# Reading substitutions in a nanobody against an S4 domain protein

The target is an RNA-binding S4 domain-containing protein from Thermotogales.

Target sequence: MRIDKFLKLSGLIKRRKVSQEMIKAKMVKRNGITLKAGSRISEGDVLEIEFYNKRLKIRVKNLDPKKPEYEVLEETRVWSDSP

Starting nanobody, numbered sequentially rather than by an antibody scheme: QVQLQESGGGLVQAGGSLTLSCAVSGLTGRLLAAGWFRQAPGKEREFVAAIYTYIGDTYYTDSVKGRFTISRDNAKNTVFLQMNSLKPEDTAVYYCAATRGGYDGELDEEEAYKYWGQGTQVTVSS

Every structure and outcome here is a computed prediction, untested by experiment.

## Design 1

Arg100→Leu/Tyr103→Ile changes two CDR3 residues whose partners are unknown, since the starting nanobody cannot be placed reliably on the target. Would this variant bind better or worse than the start?

Better, by prediction. The binder now settles into place, with its Ile103 against target Val18 and its Leu100 grazing target Tyr52. Aliphatic side chains may suit these nonpolar neighbors, though neither substitution can be credited alone. This becomes the parent sequence, on which further substitutions are made.

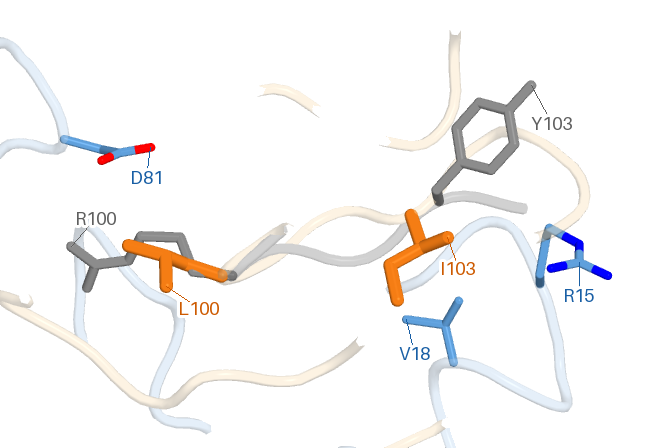
Arg100→Leu/Tyr103→Ile near target Arg15, Val18 and Asp81, with the old binder laid onto the new pose, old side chains gray, new ones orange and target residues blue. Here and below, any dashes link polar atoms that lie close in one sampled model; the description keeps to bonds found in a majority of the models.

## Design 2

Gly101 in CDR3 just brushes target Tyr52. In which direction does Gly101→Pro shift affinity?

Downward; predicted affinity drops, and the binder's placement becomes uncertain. Proline restricts the backbone and lacks an amide hydrogen, so the loop may need glycine's freedom or small size. The parent sequence stands.

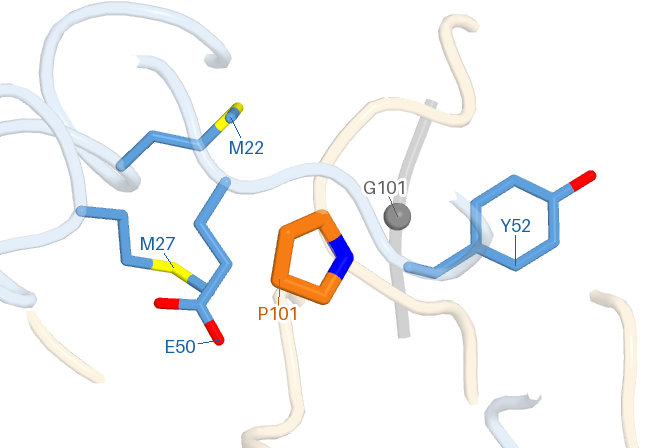
Gly101→Pro with target Met22, Met27, Glu50 and Tyr52.

## Design 3

Ile55 in CDR2 rests on target Lys17, Gln20 and Lys24, and its backbone hydrogen-bonds to target Glu21. Is Ile55→Ser harmful or helpful?

Neither, apparently, for predicted binding. Ser55 hydrogen-bonds to target Glu21, and binder Gly101 and Ile103 engage target Tyr52. However, binder Thr53 loses its bonds to that glutamate, binder Asp57 brings a like charge near it, and binder Arg30 leaves target Met27. Gains and losses plausibly cancel, and the parent sequence keeps isoleucine.

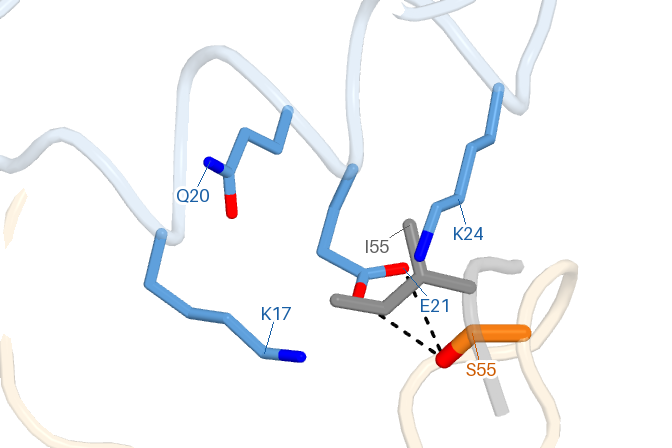
Ile55→Ser with target Lys17, Gln20, Glu21 and Lys24.

## Design 4

Thr28→Tyr/Tyr54→Leu/Ile55→Tyr spans CDR1 and CDR2. Thr28 lies against target Trp79, while Tyr54 covers Glu21, Lys24 and Ala25 on the target helix that Ile55 also touches. Is this variant going to bind worse?

Yes, far worse in the prediction, with no dependable binding geometry. Losing one ring and adding another next door may spoil the fit against the helix, but the three effects cannot be separated. None is kept.

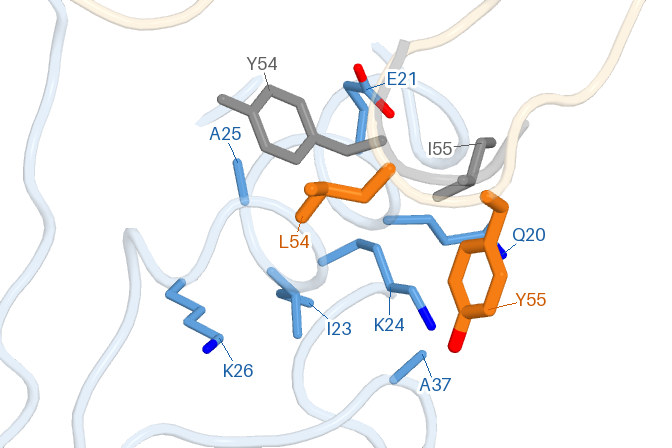
Tyr54→Leu/Ile55→Tyr laid onto the parent's pose, near target Gln20, Glu21, Lys24 and Ala25.

## Design 5

Arg30 in CDR1 forms a salt bridge with target Glu50, touches target Ala25 and Met27, and hydrogen-bonds to that alanine's backbone. Binder Tyr54 and Ile103 both lean on the target helix. Is Arg30→Ile/Tyr54→His/Ile103→Trp worth pursuing?

No, it is expected to bind far worse and is set aside. No convincing complex emerges. Isoleucine cannot reproduce arginine's polar bonds, which may matter, although either new ring could also be responsible.

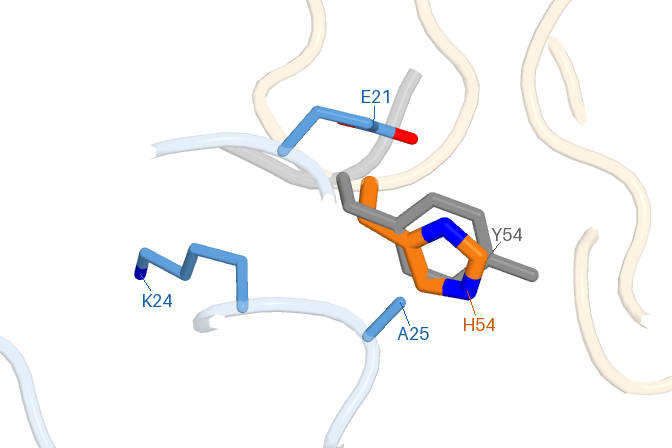
Tyr54→His with target Glu21, Lys24 and Ala25.

## Design 6

Asp104 in CDR3 makes only glancing contact with Lys14 and Arg15 in a target loop. Does Asp104→Asn weaken or strengthen the binder's grip?

It weakens the modelled grip and leaves the pose unresolved. Asparagine has nearly the same shape but no charge, suggesting that attraction to this basic loop matters even without close contact. Aspartate stays.

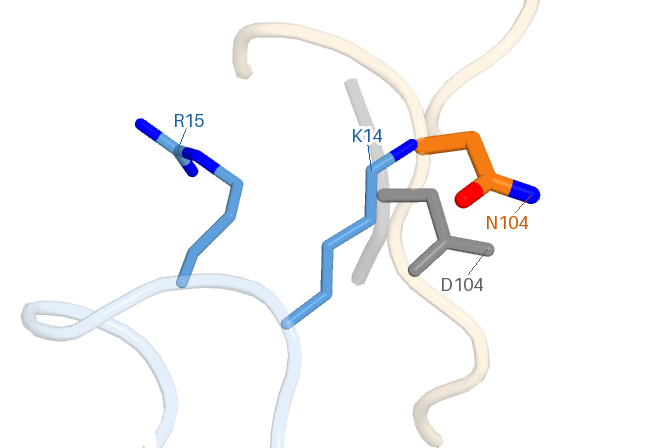
Asp104→Asn laid onto the parent's pose, beside target Lys14 and Arg15.

## Design 7

In CDR1, Thr28 touches target Trp79 and Leu32 touches target Glu21, while Tyr59 in CDR2 skims target Lys17. Would Thr28→Ile/Leu32→Ile/Tyr59→Arg bind better or worse than the parent sequence?

Far worse, as computed, and the binder has no clear position. Arginine might be repelled by the target lysine, or isoleucine's branching might fit poorly in CDR1. The cause is not isolated, and all three are dropped.

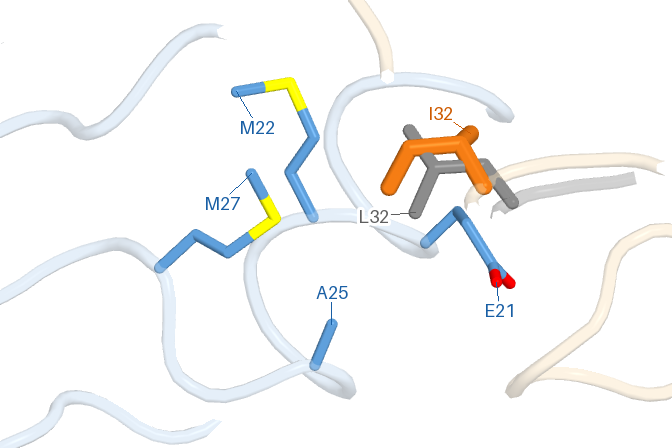
Leu32→Ile with target Glu21, Met22, Ala25 and Met27.

## Design 8

Binder Leu32 sits against target Glu21. In CDR3, the Gly105 backbone hydrogen-bonds to target Arg15, and Glu106 forms a salt bridge with it. Which way does Leu32→Phe/Gly105→Leu/Glu106→Asp move affinity?

Upward; predicted affinity rises. Phe32 reaches across target Val18, Glu21, Met22 and Met27. Asp106 keeps the salt bridge, while Leu105 lightly touches target Arg15 and Val18. Binder Ile103 moves from target Val18 to target Tyr52, whose backbone now pairs with binder Gly102.

The ring's broader cover of nonpolar surface is a plausible reason, though the CDR3 substitutions may contribute. All three enter the parent sequence.

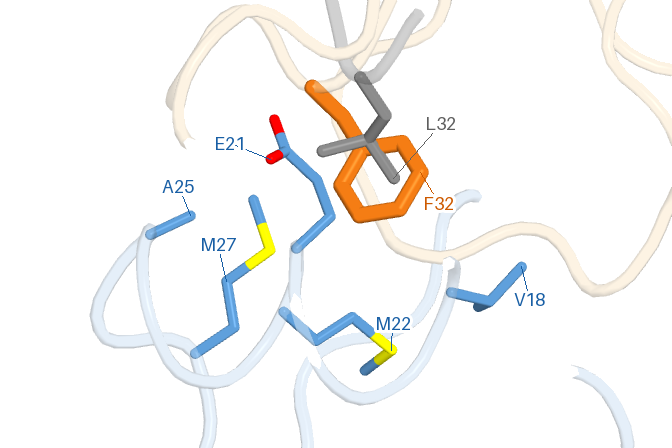
Leu32→Phe with target Val18, Glu21, Met22, Ala25 and Met27.

## Design 9

Binder Tyr54 lies over target Glu21, Lys24 and Ala25, with its backbone bonded to the glutamate. Is Tyr54→Arg harmful or helpful?

Very harmful, apparently: predicted binding falls sharply and no reliable pose remains. The flat ring probably covers this helix surface better than a flexible charged chain, which target Lys24 might also repel. Tyrosine stays.

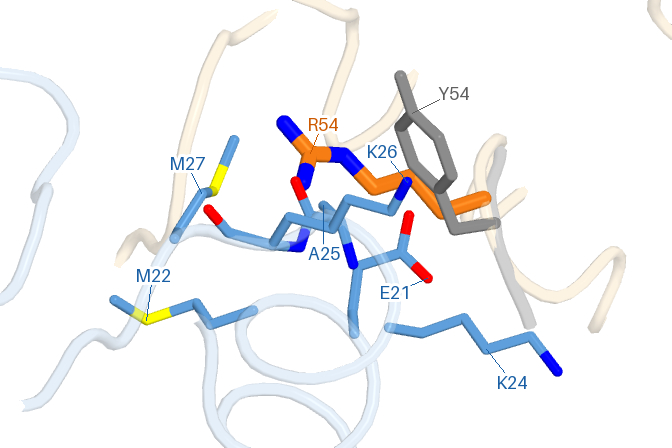
Tyr54→Arg laid onto the parent's pose, near target Glu21, Lys24, Ala25 and Lys26.

## Design 10

Binder Phe32 nestles among target Val18, Glu21, Met22 and Met27. Is Phe32→Lys going to bind worse?

Yes, far worse by prediction, and the complex is no longer well defined. Although lysine could in principle pair with the glutamate, burying a charge among valine and methionines is probably costly. The parent sequence keeps Phe32.

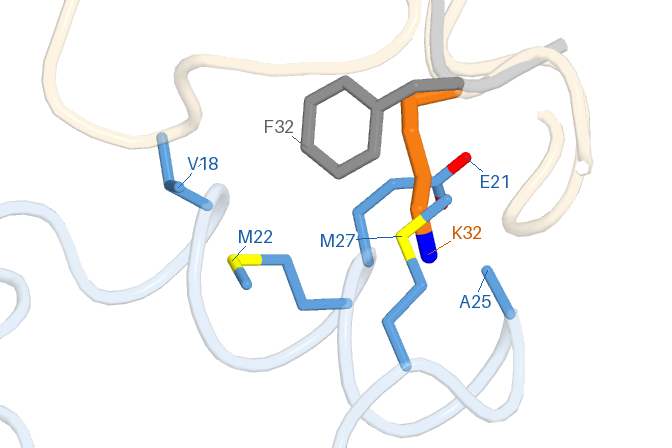
Phe32→Lys laid onto the parent's pose, among target Val18, Glu21, Met22 and Met27.

## Design 11

In the current parent sequence, Ile55 contacts target Gln20, Glu21 and Lys24, and its backbone bonds to the glutamate. Is Ile55→Ser worth pursuing in this setting?

Yes, it is predicted to bind better and is carried forward. Ser55 again hydrogen-bonds to target Glu21, with binder Asp57 close to that like charge. Binder Arg30, Phe32 and Thr53 give up contacts with target Ala25, Val18 and Glu21, respectively.

A small hydroxyl may suit this polar spot, but the contacts do not explain why it helps now and was neutral in design 3. A substitution's value can depend on the surrounding sequence.

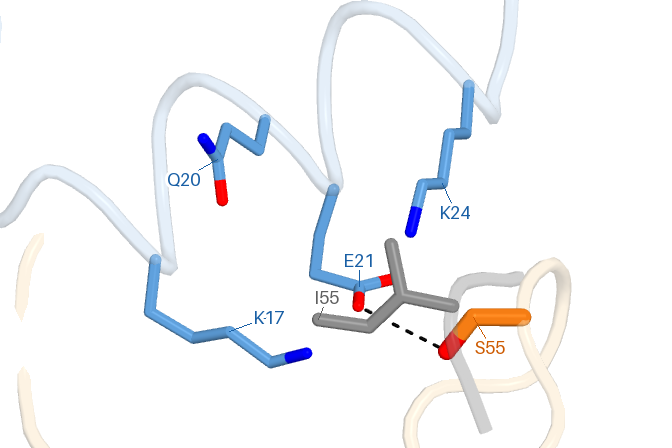
Ile55→Ser beside target Lys17, Gln20, Glu21 and Lys24.

## Design 12

Thr99 in CDR3 only just reaches target Tyr52. Does Thr99→Val weaken or strengthen the grip?

It strengthens the computed grip. Val99 packs against that tyrosine, and binder Arg30 regains its salt bridge to target Glu50, though binder Asp106 loses packing with target Arg15. Exchanging a hydroxyl for a methyl preserves shape and probably gives the aromatic ring a more suitable neighbor. Val99 joins the parent sequence.

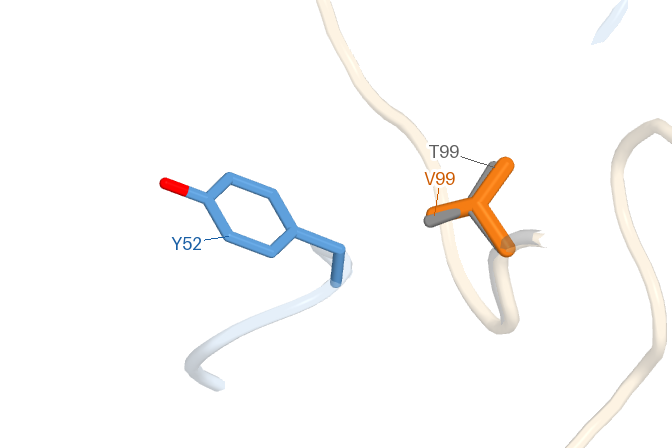
Thr99→Val with target Tyr52.

## Design 13

The binder's own Tyr52, in CDR2, presses on target Lys17 and Glu21, while its Leu105 grazes target Arg15 and Val18. Would Tyr52→Glu/Leu105→Phe bind better or worse than the parent sequence?

Far worse, in the prediction, with no trustworthy placement. Replacing a ring with an acid beside target Glu21 could both remove packing and add repulsion, although the bulkier Phe105 may share the blame. Neither is kept.

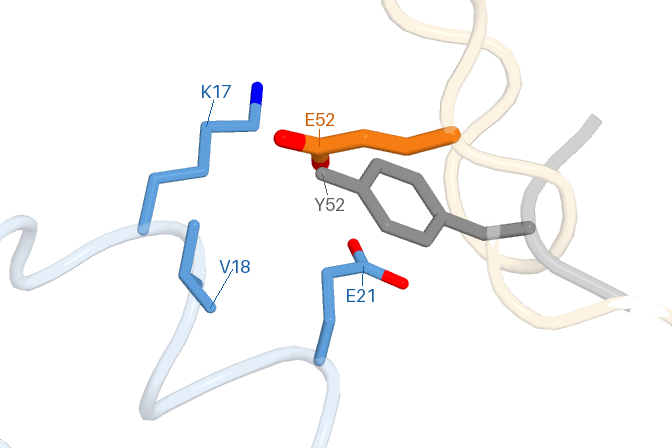
Binder Tyr52→Glu with target Lys17, Val18 and Glu21.

## Design 14

Binder Gly101 now sits in light contact with target Met27, Glu50, Phe51 and Tyr52. In which direction does Gly101→Gln shift affinity?

Steeply downward, as modelled. Gln101 does pack against target Met27 and Tyr52, and binder Glu109 gains a salt bridge to target Arg15. But binder Gly102 loses its backbone bond to target Glu50, and binder Arg30 loses its bonds to target Lys26 and Glu50. Together with the proline result, this suggests that the loop needs glycine to fit closely, and Gly101 stays.

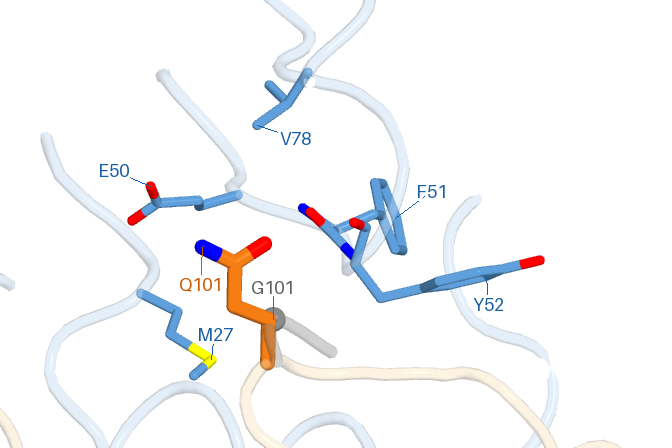
Gly101→Gln with target Met27, Glu50, Phe51 and Tyr52.

## Design 15

Binder Tyr54 rests on target Lys24 and Ala25, and binder Ile103 on target Tyr52. Is Tyr54→Asp/Ile103→Phe harmful or helpful?

Very harmful to predicted binding, so the pair is discarded. Phe103 still meets target Tyr52, but Asp54 touches only target Ala25, and binder Arg30 again loses its bonds to target Lys26 and Glu50. Reduced cover of the helix would fit the other results at position 54, though Phe103 may also disturb the interface.

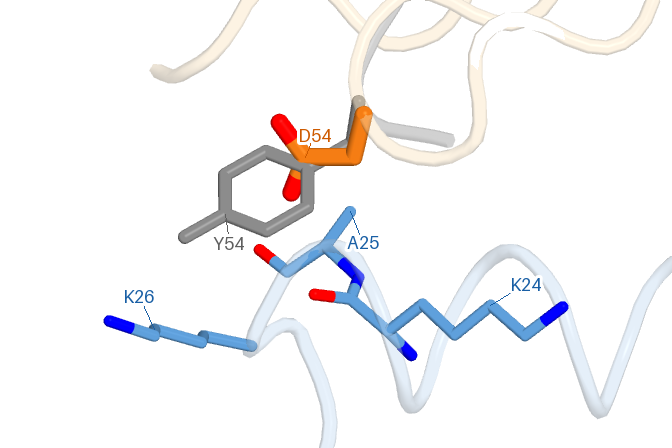
Tyr54→Asp with target Lys24, Ala25 and Lys26.

## Design 16

Lys114, near the end of CDR3, lies against target Tyr52. Is Lys114→Ile going to bind worse?

No, about equally, by prediction. Ile114 makes the same contact, which suggests that a hydrocarbon surface is enough here and the charge matters little. The parent sequence retains lysine.

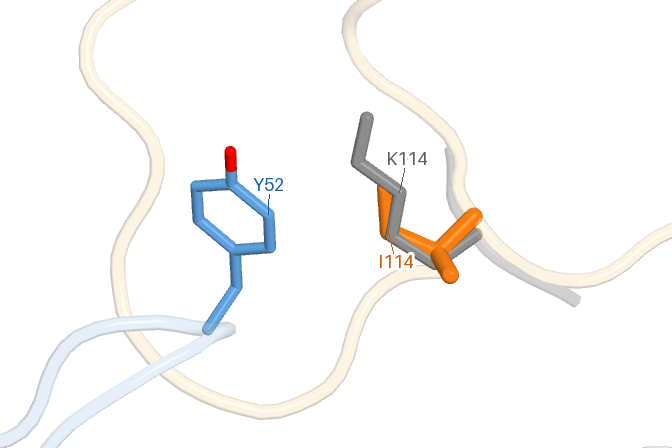
Lys114→Ile with target Tyr52.

## What this target wants

The best sequence is design 12, which carries Leu32→Phe/Ile55→Ser/Thr99→Val/Arg100→Leu/Tyr103→Ile/Gly105→Leu/Glu106→Asp. It has a confidently modelled interface and is predicted to bind far better than the start.

Final sequence: QVQLQESGGGLVQAGGSLTLSCAVSGLTGRLFAAGWFRQAPGKEREFVAAIYTYSGDTYYTDSVKGRFTISRDNAKNTVFLQMNSLKPEDTAVYYCAAVLGGIDLDLDEEEAYKYWGQGTQVTVSS

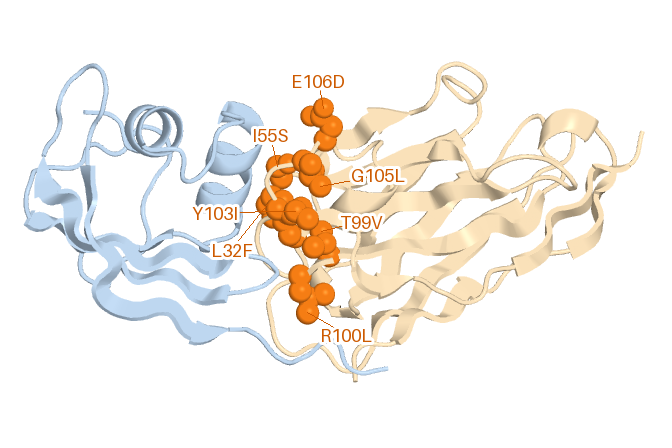
The whole final complex, with the target pale blue, the binder pale orange and side chains that differ from the start as orange spheres.

Along the target helix, the predictions favor aromatic cover: binder Phe32 on target Glu21, Met22 and nearby Met27, binder Tyr52 on target Lys17 and Glu21, and binder Tyr54 on target Lys24 and Ala25. Beside these rings, binder Ser55 offers a hydrogen bond to target Glu21, and binder Asp57 pairs with target Lys17.

Around target Tyr52, they favor aliphatic side chains at binder positions 99 and 103, while 114 accepts lysine or isoleucine. Glycine at binder position 101 appears to let Gly102 pair with the backbone of target Glu50 and Tyr52, and binder Arg30 reach target Glu50 and Lys26. The target's basic loop at Lys14 and Arg15 is best met by acids, here binder Asp104 and Asp106.

The predictions argue against putting a charge in place of the binder's aromatic rings, replacing its Gly101 or neutralizing its Asp104. Extra packing appears to be a poor trade when it displaces the hydrogen bonds and salt bridge around target Glu50.